Substitutions in a minibinder against a phosphoadenosine phosphosulphate reductase domain-containing protein

The target was a phosphoadenosine phosphosulphate reductase domain-containing protein, with this sequence: MFNPSLQTIWGGGNLTAVFCDTGWEHPDTYKHVNDVCLQMGVRLITLKSKYDFVSLAAHKKRFPSTNARFCTSELKMKPMIDYVLSLKESCIIIQGIRAGESTARAAMEEECMYFKSYFQPNKKGRTENYRSKDVKEWCSQYDASVLRPIFKWSAQQVIDCILDAGQKPNPLYYRGFSRVGCFPCIMCRHKEIELIAKNDPKMCQRLIQAEKSVGHSFFPPLYIPQRFCKNKQYPYVEEVLEYVKEHTPDMFEPEGGYACMSLFHGLCE

The starting minibinder was: MKYDFGNYPKLGKMSPASLAKLLEAAREGDAKAVLEELDATEDDLIIARHVLHDVFFEEEEERERAAQ

Computed backbone of the complex, before any changes:
Amino acid sequence: MFNPSLQTIWGGGNLTAVFCDTGWEHPDTYKHVNDVCLQMGVRLITLKSKYDFVSLAAHKKRFPSTNARFCTSELKMKPMIDYVLSLKESCIIIQGIRAGESTARAAMEEECMYFKSYFQPNKKGRTENYRSKDVKEWCSQYDASVLRPIFKWSAQQVIDCILDAGQKPNPLYYRGFSRVGCFPCIMCRHKEIELIAKNDPKMCQRLIQAEKSVGHSFFPPLYIPQRFCKNKQYPYVEEVLEYVKEHTPDMFEPEGGYACMSLFHGLCE
Amino acid sequence: MKYDFGNYPKLGKMSPASLAKLLEAAREGDAKAVLEELDATEDDLIIARHVLHDVFFEEEEERERAAQ
């Protein structure tokens, strides 16, 4: 079950799959997660925030960026923290994170305390403060640890394990996407947007409508050459979609890039 | 203007001249040769664009605050 929005919790002799539904996943991902959990007989719970991706961005009057990752904290981390705090037992949170996925993930630990960031200051001398009193009280009675059992695995070992278990990878991987969490990712490459522009008119409309609802561009400045942007500063979705259809990017295999939109990242530095 | 490359040490070590060259190439629409020259990846450029986006957004918020 290789999906960045999905975690597994072991506690009280039970295994529960937890999916944080942001409202910005591909429909195939929602179906895939449900099908895998049913086939494996694992209980699935879905966590939601009061916002979804678009309504949160509209509230902030911008889409997230690499340094303004409010979607991960509000839509994934806080609901997960709230769920863990509701437990009356110690647990192990199992994450499908590999070191080879990005430089940031390579710096993570294979095992750690889930609430580590509440007790150990970051580089700026700050600790996490979301419900910090509740977290510290909960930690006085229970323990939440993180285990990343595939951390040292290659991508091929993950695929082999999935196939050996009689499962299928997320179908988006077969269509050439390298990121299957938030769809599309704010970090998406030109090739990924080209695939959407040429093959997925429903997703194109979702992007256009989301941008209108938020009132700001989804894509960062200089995502496409400035001459293709009417306002000269921000490339809006319709301009980007037109650009990538006419200007096929020359792109090699994805490398371990920055998966900053991957959930759970902020608690483990 | 100061860019915060926080978790992206390669870009943070890049000279201001090299970064300006990379962003100007992106503005014109041909960054491939500059990426090769700087031994940088497409992902490095994506991050640089997002850092620039944050700077522009902060400038817009500051202008809005000063106008209130």

All structures and binding effects described here were inferred by computation, not observed in experiments.

Trial 1 introduced T41R, R49L and E60L into the starting design, and predicted binding deteriorated sharply. No reliable bound structure emerged. In the binder's fourth helix, R49 had rested against target P220, L222 and Y223 and hydrogen-bonded to the L222 backbone, while E60 had hydrogen-bonded to target Y234. Leucine side chains cannot form such bonds. Loop residue T41 had no stable contact, and the loss could not be assigned to any one substitution. The starting design remained the current lead.

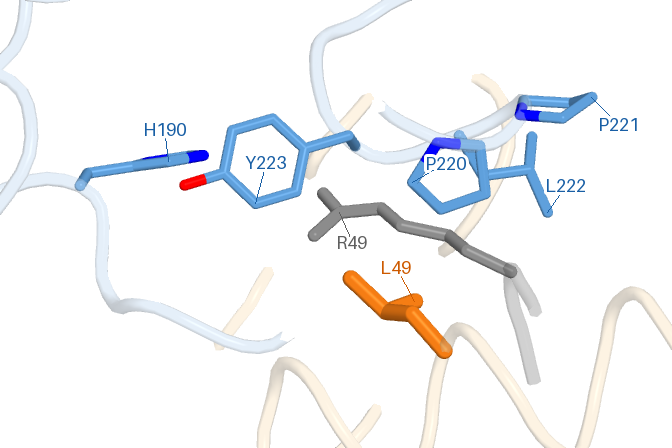
R49L beside target P220, L222 and Y223, with the old side chain in gray, the new one in orange and target residues in blue. Here and below, any dashes link polar atoms that lie close in one sampled model; some don't hold up in repeat predictions, and the text doesn't count them.

In trial 2, H50F, H53I and D54N greatly weakened the predicted association, again leaving no dependable placement. Binder H50 had nestled among target S65, T66, I186 and P220, hydrogen-bonding to the I186 backbone. H53 had lain against target P220 and P221, and D54 had formed a salt bridge with target R62. Phenylalanine has no polar group and asparagine no charge, so the set probably stripped away polar anchors. It was discarded.

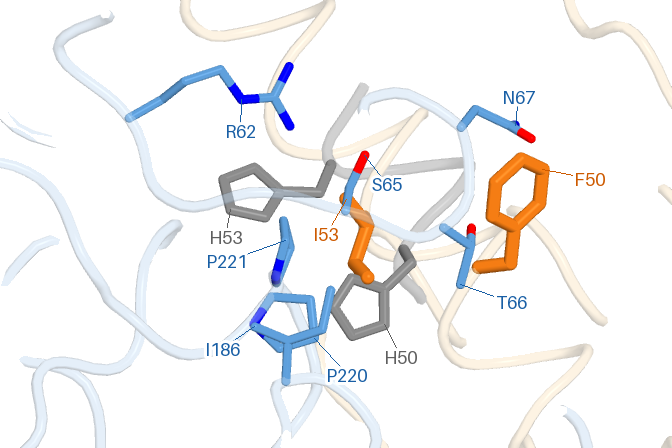
H50F and H53I overlaid on the lead's pose, near target S65, T66, I186, P220 and P221.

For trial 3, I46W with F57E, the computed change was a large decrease in binding, with no credible complex. Binder I46 had touched target M187, and F57 had leaned on target R62. Tryptophan may have been too bulky, or glutamate a poor replacement for a ring despite the positive charge nearby. Neither was kept.

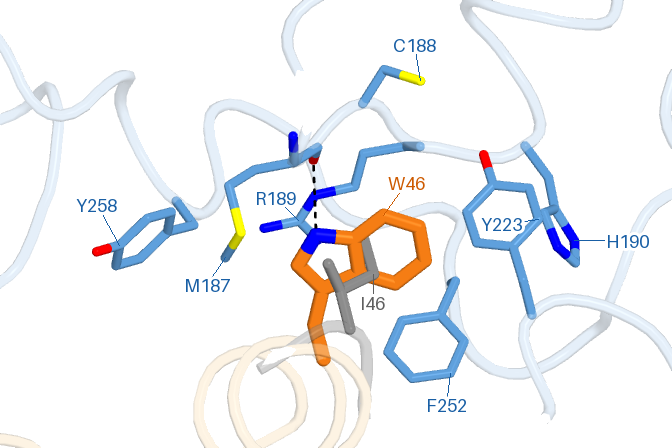
I46W near target M187, R189 and Y223.

In trial 4, Y3L and Y8S produced a gain in predicted binding. Both lay in the binder's N-terminal loop. Position 3 had no lasting contact before or after, and S8 gave up the tyrosine's contact with target T66. However, binder N7 gained a hydrogen bond to the T66 backbone, and D43 came against target M187. Removing a bulky ring may have let the loop settle differently, though the substitutions were not tested apart. This design became the current lead.

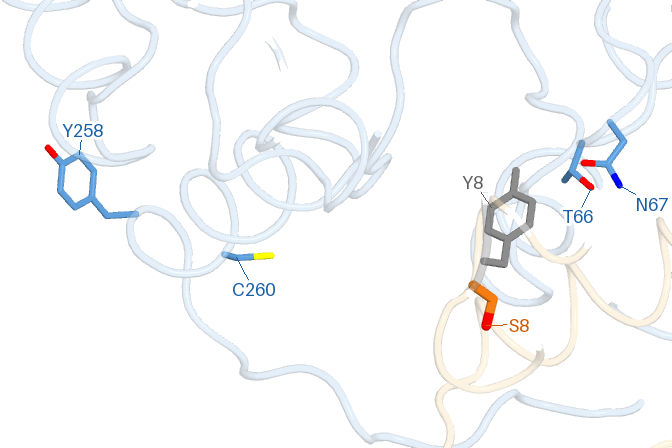
Y8S near target T66 and N67.

Trial 5 grafted A31K, I47V and H53M onto the current lead, loosening its modelled grip. Binder position 31 stayed off the interface, and the shorter V47 touched target T66 instead of M187. M53 still met target P220 and P221 but lost the histidine's hydrogen bond to target H216 and its contact with Y234. Binder N7 and R27 also lost backbone hydrogen bonds, so the cost may have been spread widely. The lead stood.

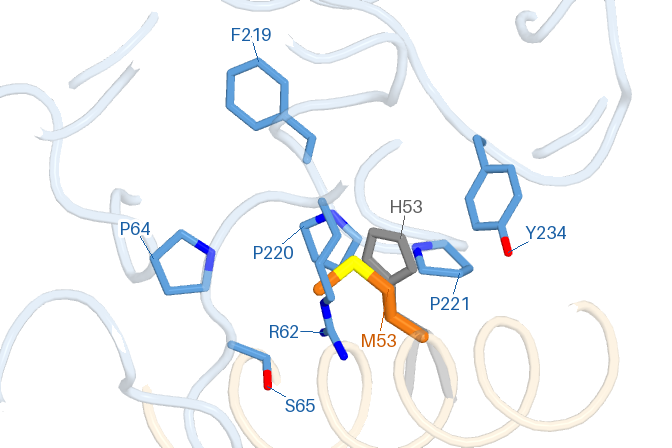
H53M near target S65, P220, P221 and Y234.

With L35M and F57K in trial 6, predicted binding declined. Binder position 35 made no consistent contact in either form. F57 had lain along target K61 and R62, whereas K57 touched H216 instead. An aromatic ring can sit comfortably against long, positively charged side chains, which would tend to repel a lysine. Binder N7 and R27 again lost backbone hydrogen bonds, and the pair was dropped.

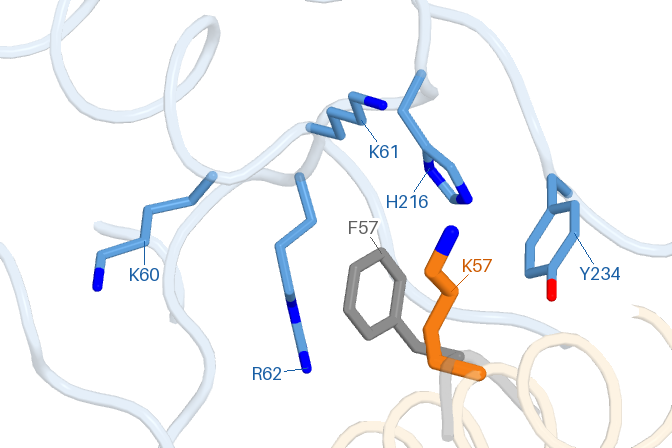
F57K near target K61, R62 and H216.

Relative to the current lead, R27Y, R49L and E64R in trial 7 greatly strengthened the predicted association. In the binder's second helix, Y27 gave up a side-chain hydrogen bond to target Q226 but kept the backbone one, along with contacts to L222 and Q226. L49 lost the hydrogen bond to target L222 yet still fitted against P220, L222 and Y223, a largely nonpolar patch that plausibly suits leucine. R64 made no stable contact. Elsewhere, binder E42 gained a hydrogen bond to target H190, and I46 reached Y223.

No single substitution could claim the gain. Still, R49L had also been in trial 1, which suggests that the earlier loss depended on its companions or the surrounding sequence. All three were carried forward as the current lead.

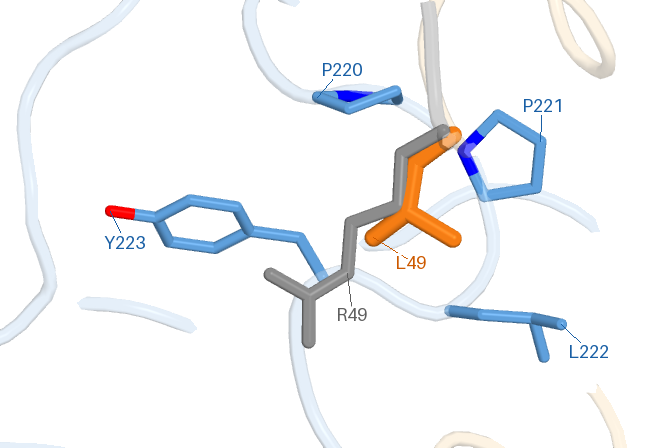
R49L beside target P220, P221, L222 and Y223.

For trial 8, D4N, H50Y and F56M, the computed change in binding was negligible. Binder N4 kept the backbone hydrogen bond to target N67. Y50 no longer touched target T66 but preserved the hydrogen bond to the I186 backbone, which tyrosine, like histidine, can donate. M56 covered target P221, Q233 and Y234 as phenylalanine had. These replacements appeared to do much the same jobs, and the lead was retained.

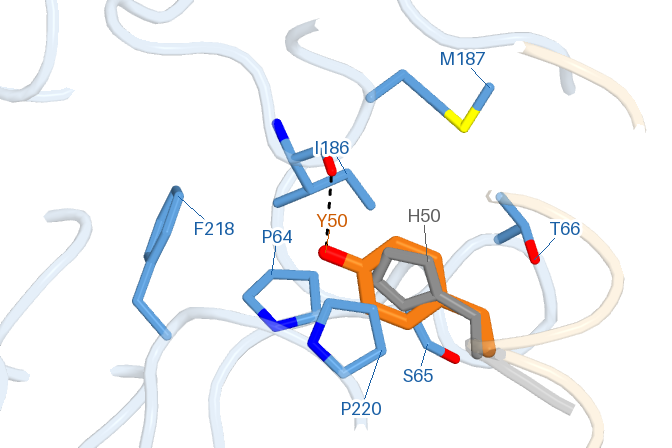
H50Y near target S65, T66, I186 and P220.

In trial 9, A26L, E42Q and E61Y produced a large loss in predicted binding, and the binder shifted position. Binder E42 had engaged target R189 and H190, whereas Q42 lay against M251, F252 and E253. L26 now met target M251, and Y61 reached H216, Y234 and Y236. Despite these new contacts, binder N7 and Y27 lost their backbone hydrogen bonds to target T66 and Q226. Lost charge or added bulk may have displaced the binder, and the set was rejected.

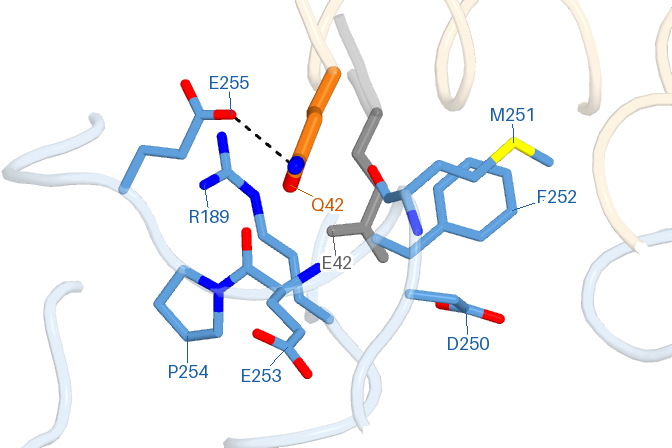
E42Q near target R189, M251, F252 and E253.

Grafting on K32E and L49P in trial 10 severely loosened the modelled grip, and the binder could not be placed reliably. Binder K32 had only grazed target D250 and M251, though glutamate could be repelled by that aspartate. Proline at 49 was the likelier problem, since it would disrupt the helix where leucine had met target P220, L222 and Y223. Both were set aside.

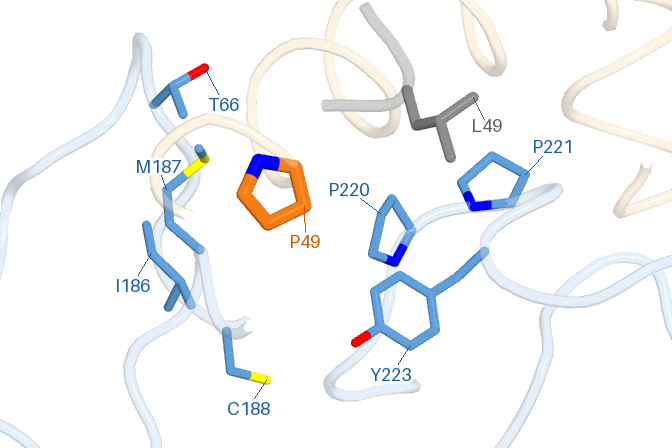
L49P overlaid on the lead's pose, near target P220, P221 and Y223.

With E42F and D43Q in trial 11, predicted binding fell steeply, and no trustworthy complex formed. Binder E42 had hydrogen-bonded to target H190, and D43 had made salt bridges with target R179 and R189. Removing both negative charges probably left this basic patch without a partner. The lead stayed in place.

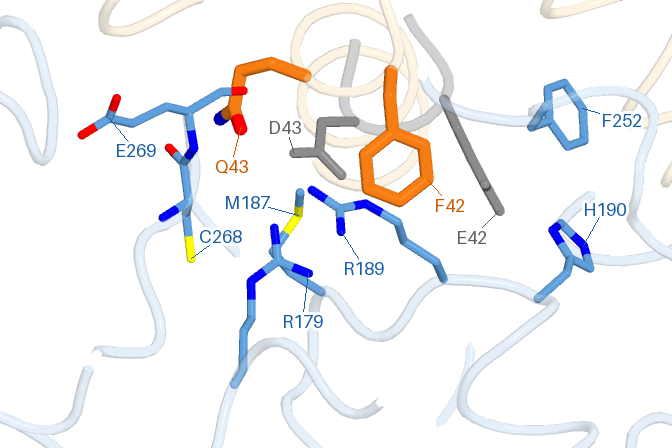
E42F and D43Q overlaid on the lead's pose, near target R179, R189 and H190.

In trial 12, L23F and E61Q did not appreciably alter the predicted association. Binder F23 rested on target L222 just as leucine had, suggesting room for either hydrophobic side chain. Q61 lost only a glancing contact with target K61. Binder E42 also lost a hydrogen bond to target H190, at no evident net cost. The pair was not adopted.

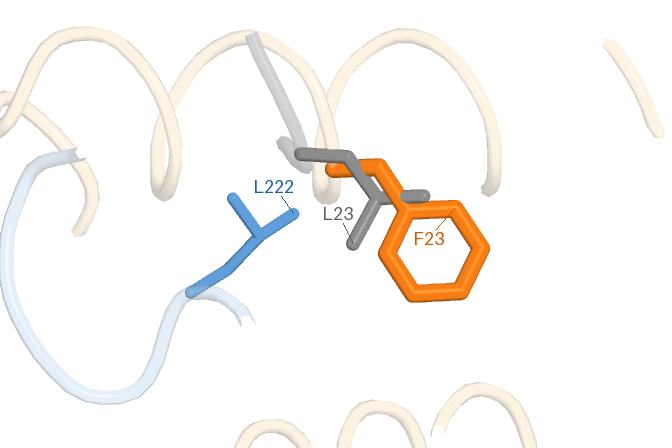
L23F beside target L222.

For trial 13, L23N, E28Y and E61I, the computed effect was a large drop in binding, with no well-defined placement. Asparagine put a polar group where binder L23 had covered target L222, a plausible penalty given that phenylalanine had been tolerated. Binder E28 had made a backbone hydrogen bond with target R227, which tyrosine could in principle keep, and E61 had been marginal. The cause remained uncertain, and none was kept.

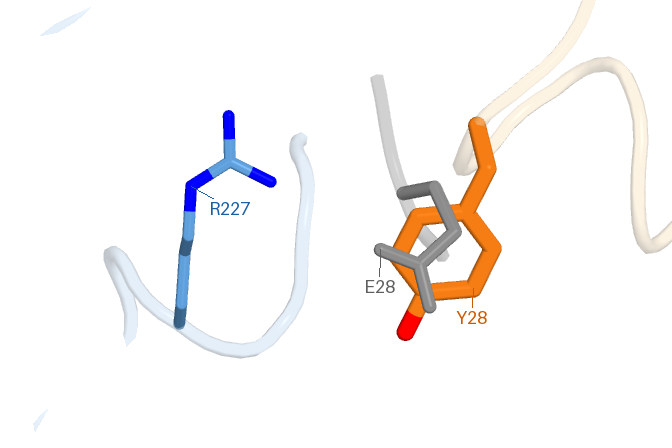
E28Y beside target R227.

Trial 14 introduced L49Y, F56L and E61W, which produced a marked loss in predicted binding. Binder Y49 kept leucine's contacts and added a hydrogen bond to the target L222 backbone, while W61 lay against target K61. But L56 lost hold of target P221, Q233 and Y234, perhaps lacking the reach of phenylalanine or methionine. Binder Y27 also lost its backbone bond to target Q226. The added hydrogen bond did not compensate, and the lead remained.

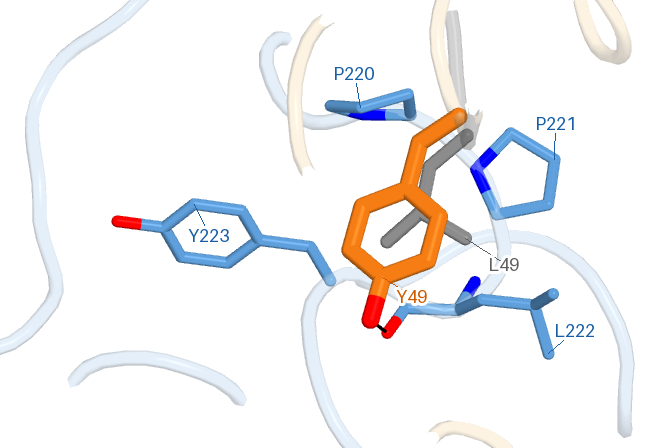
L49Y beside target P220, L222 and Y223.

In trial 15, grafting on D43V and F57W loosened the modelled grip. Binder W57 kept the phenylalanine's contacts with target K61, R62 and H216. V43, however, only brushed target M187 and R189 and lost the salt bridges to R179 and R189. The missing charge was the more likely cause, consistent with trial 11. Neither substitution was carried forward.

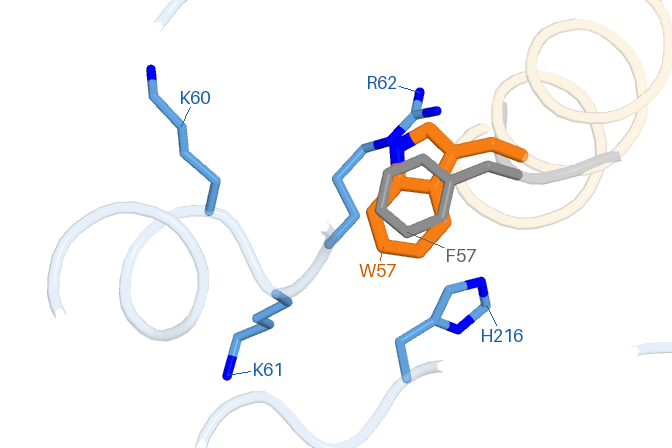
F57W near target K61, R62 and H216.

With L52I and E60H in trial 16, predicted binding worsened. Binder I52 no longer held target P221, possibly because of its different branching, and H60 lost the glutamate's hydrogen bond and contact with target Y234. Nearby, binder L49 and H53 also lost contacts, suggesting that this stretch of helix sat less snugly. The lead was unchanged.

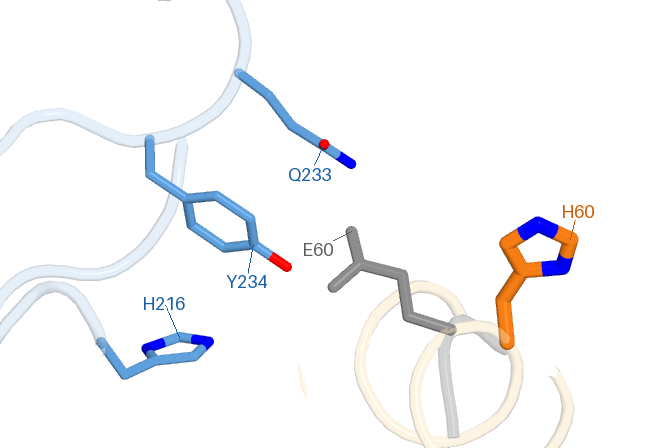
E60H near target H216, Q233 and Y234.

The best design overall came from trial 7. It carried Y3L, Y8S, R27Y, R49L and E64R, was predicted to bind far better than the start, and had a confidently modelled interface.

Its sequence was: MKLDFGNSPKLGKMSPASLAKLLEAAYEGDAKAVLEELDATEDDLIIALHVLHDVFFEEEEERRRAAQ

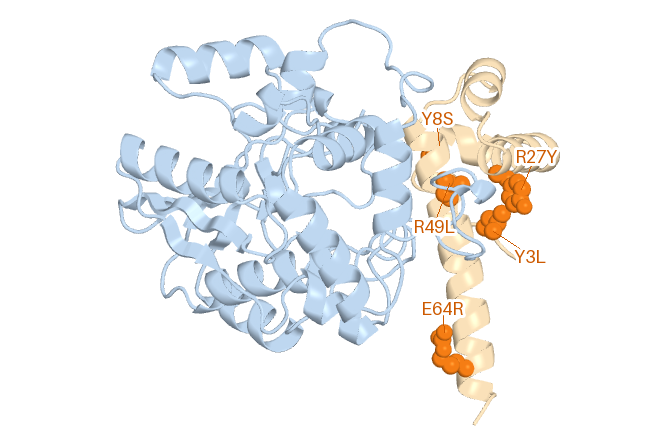
The whole final complex, with the target in pale blue, the binder in pale orange and side chains that differ from the start as orange spheres.

The predictions favored an interface carried mainly by the binder's fourth helix, though these preferences were inferred from grouped substitutions. Nonpolar side chains at binder positions 23, 46, 47, 49, 52 and 56 covered target M187 and P220 to Y223, with phenylalanine tolerated at 23 and methionine at 56. Acidic E42 and D43 matched the target patch of R179, R189 and H190, while D54 paired with target R62 and E60 with Y234. Binder position 50 suited a ring able to hydrogen-bond to target I186, H53 bonded to target H216, and position 57 suited an aromatic ring beside target K61 and R62. At the edges, binder D4, N7, Y27 and E28 supplied hydrogen bonds to target T66, N67, Q226 and R227.

The predictions disfavored designs that removed the acidic anchors, put proline in the binding helix, placed a charge at 57 or a polar residue at 23, or gained new contacts while giving up established ones.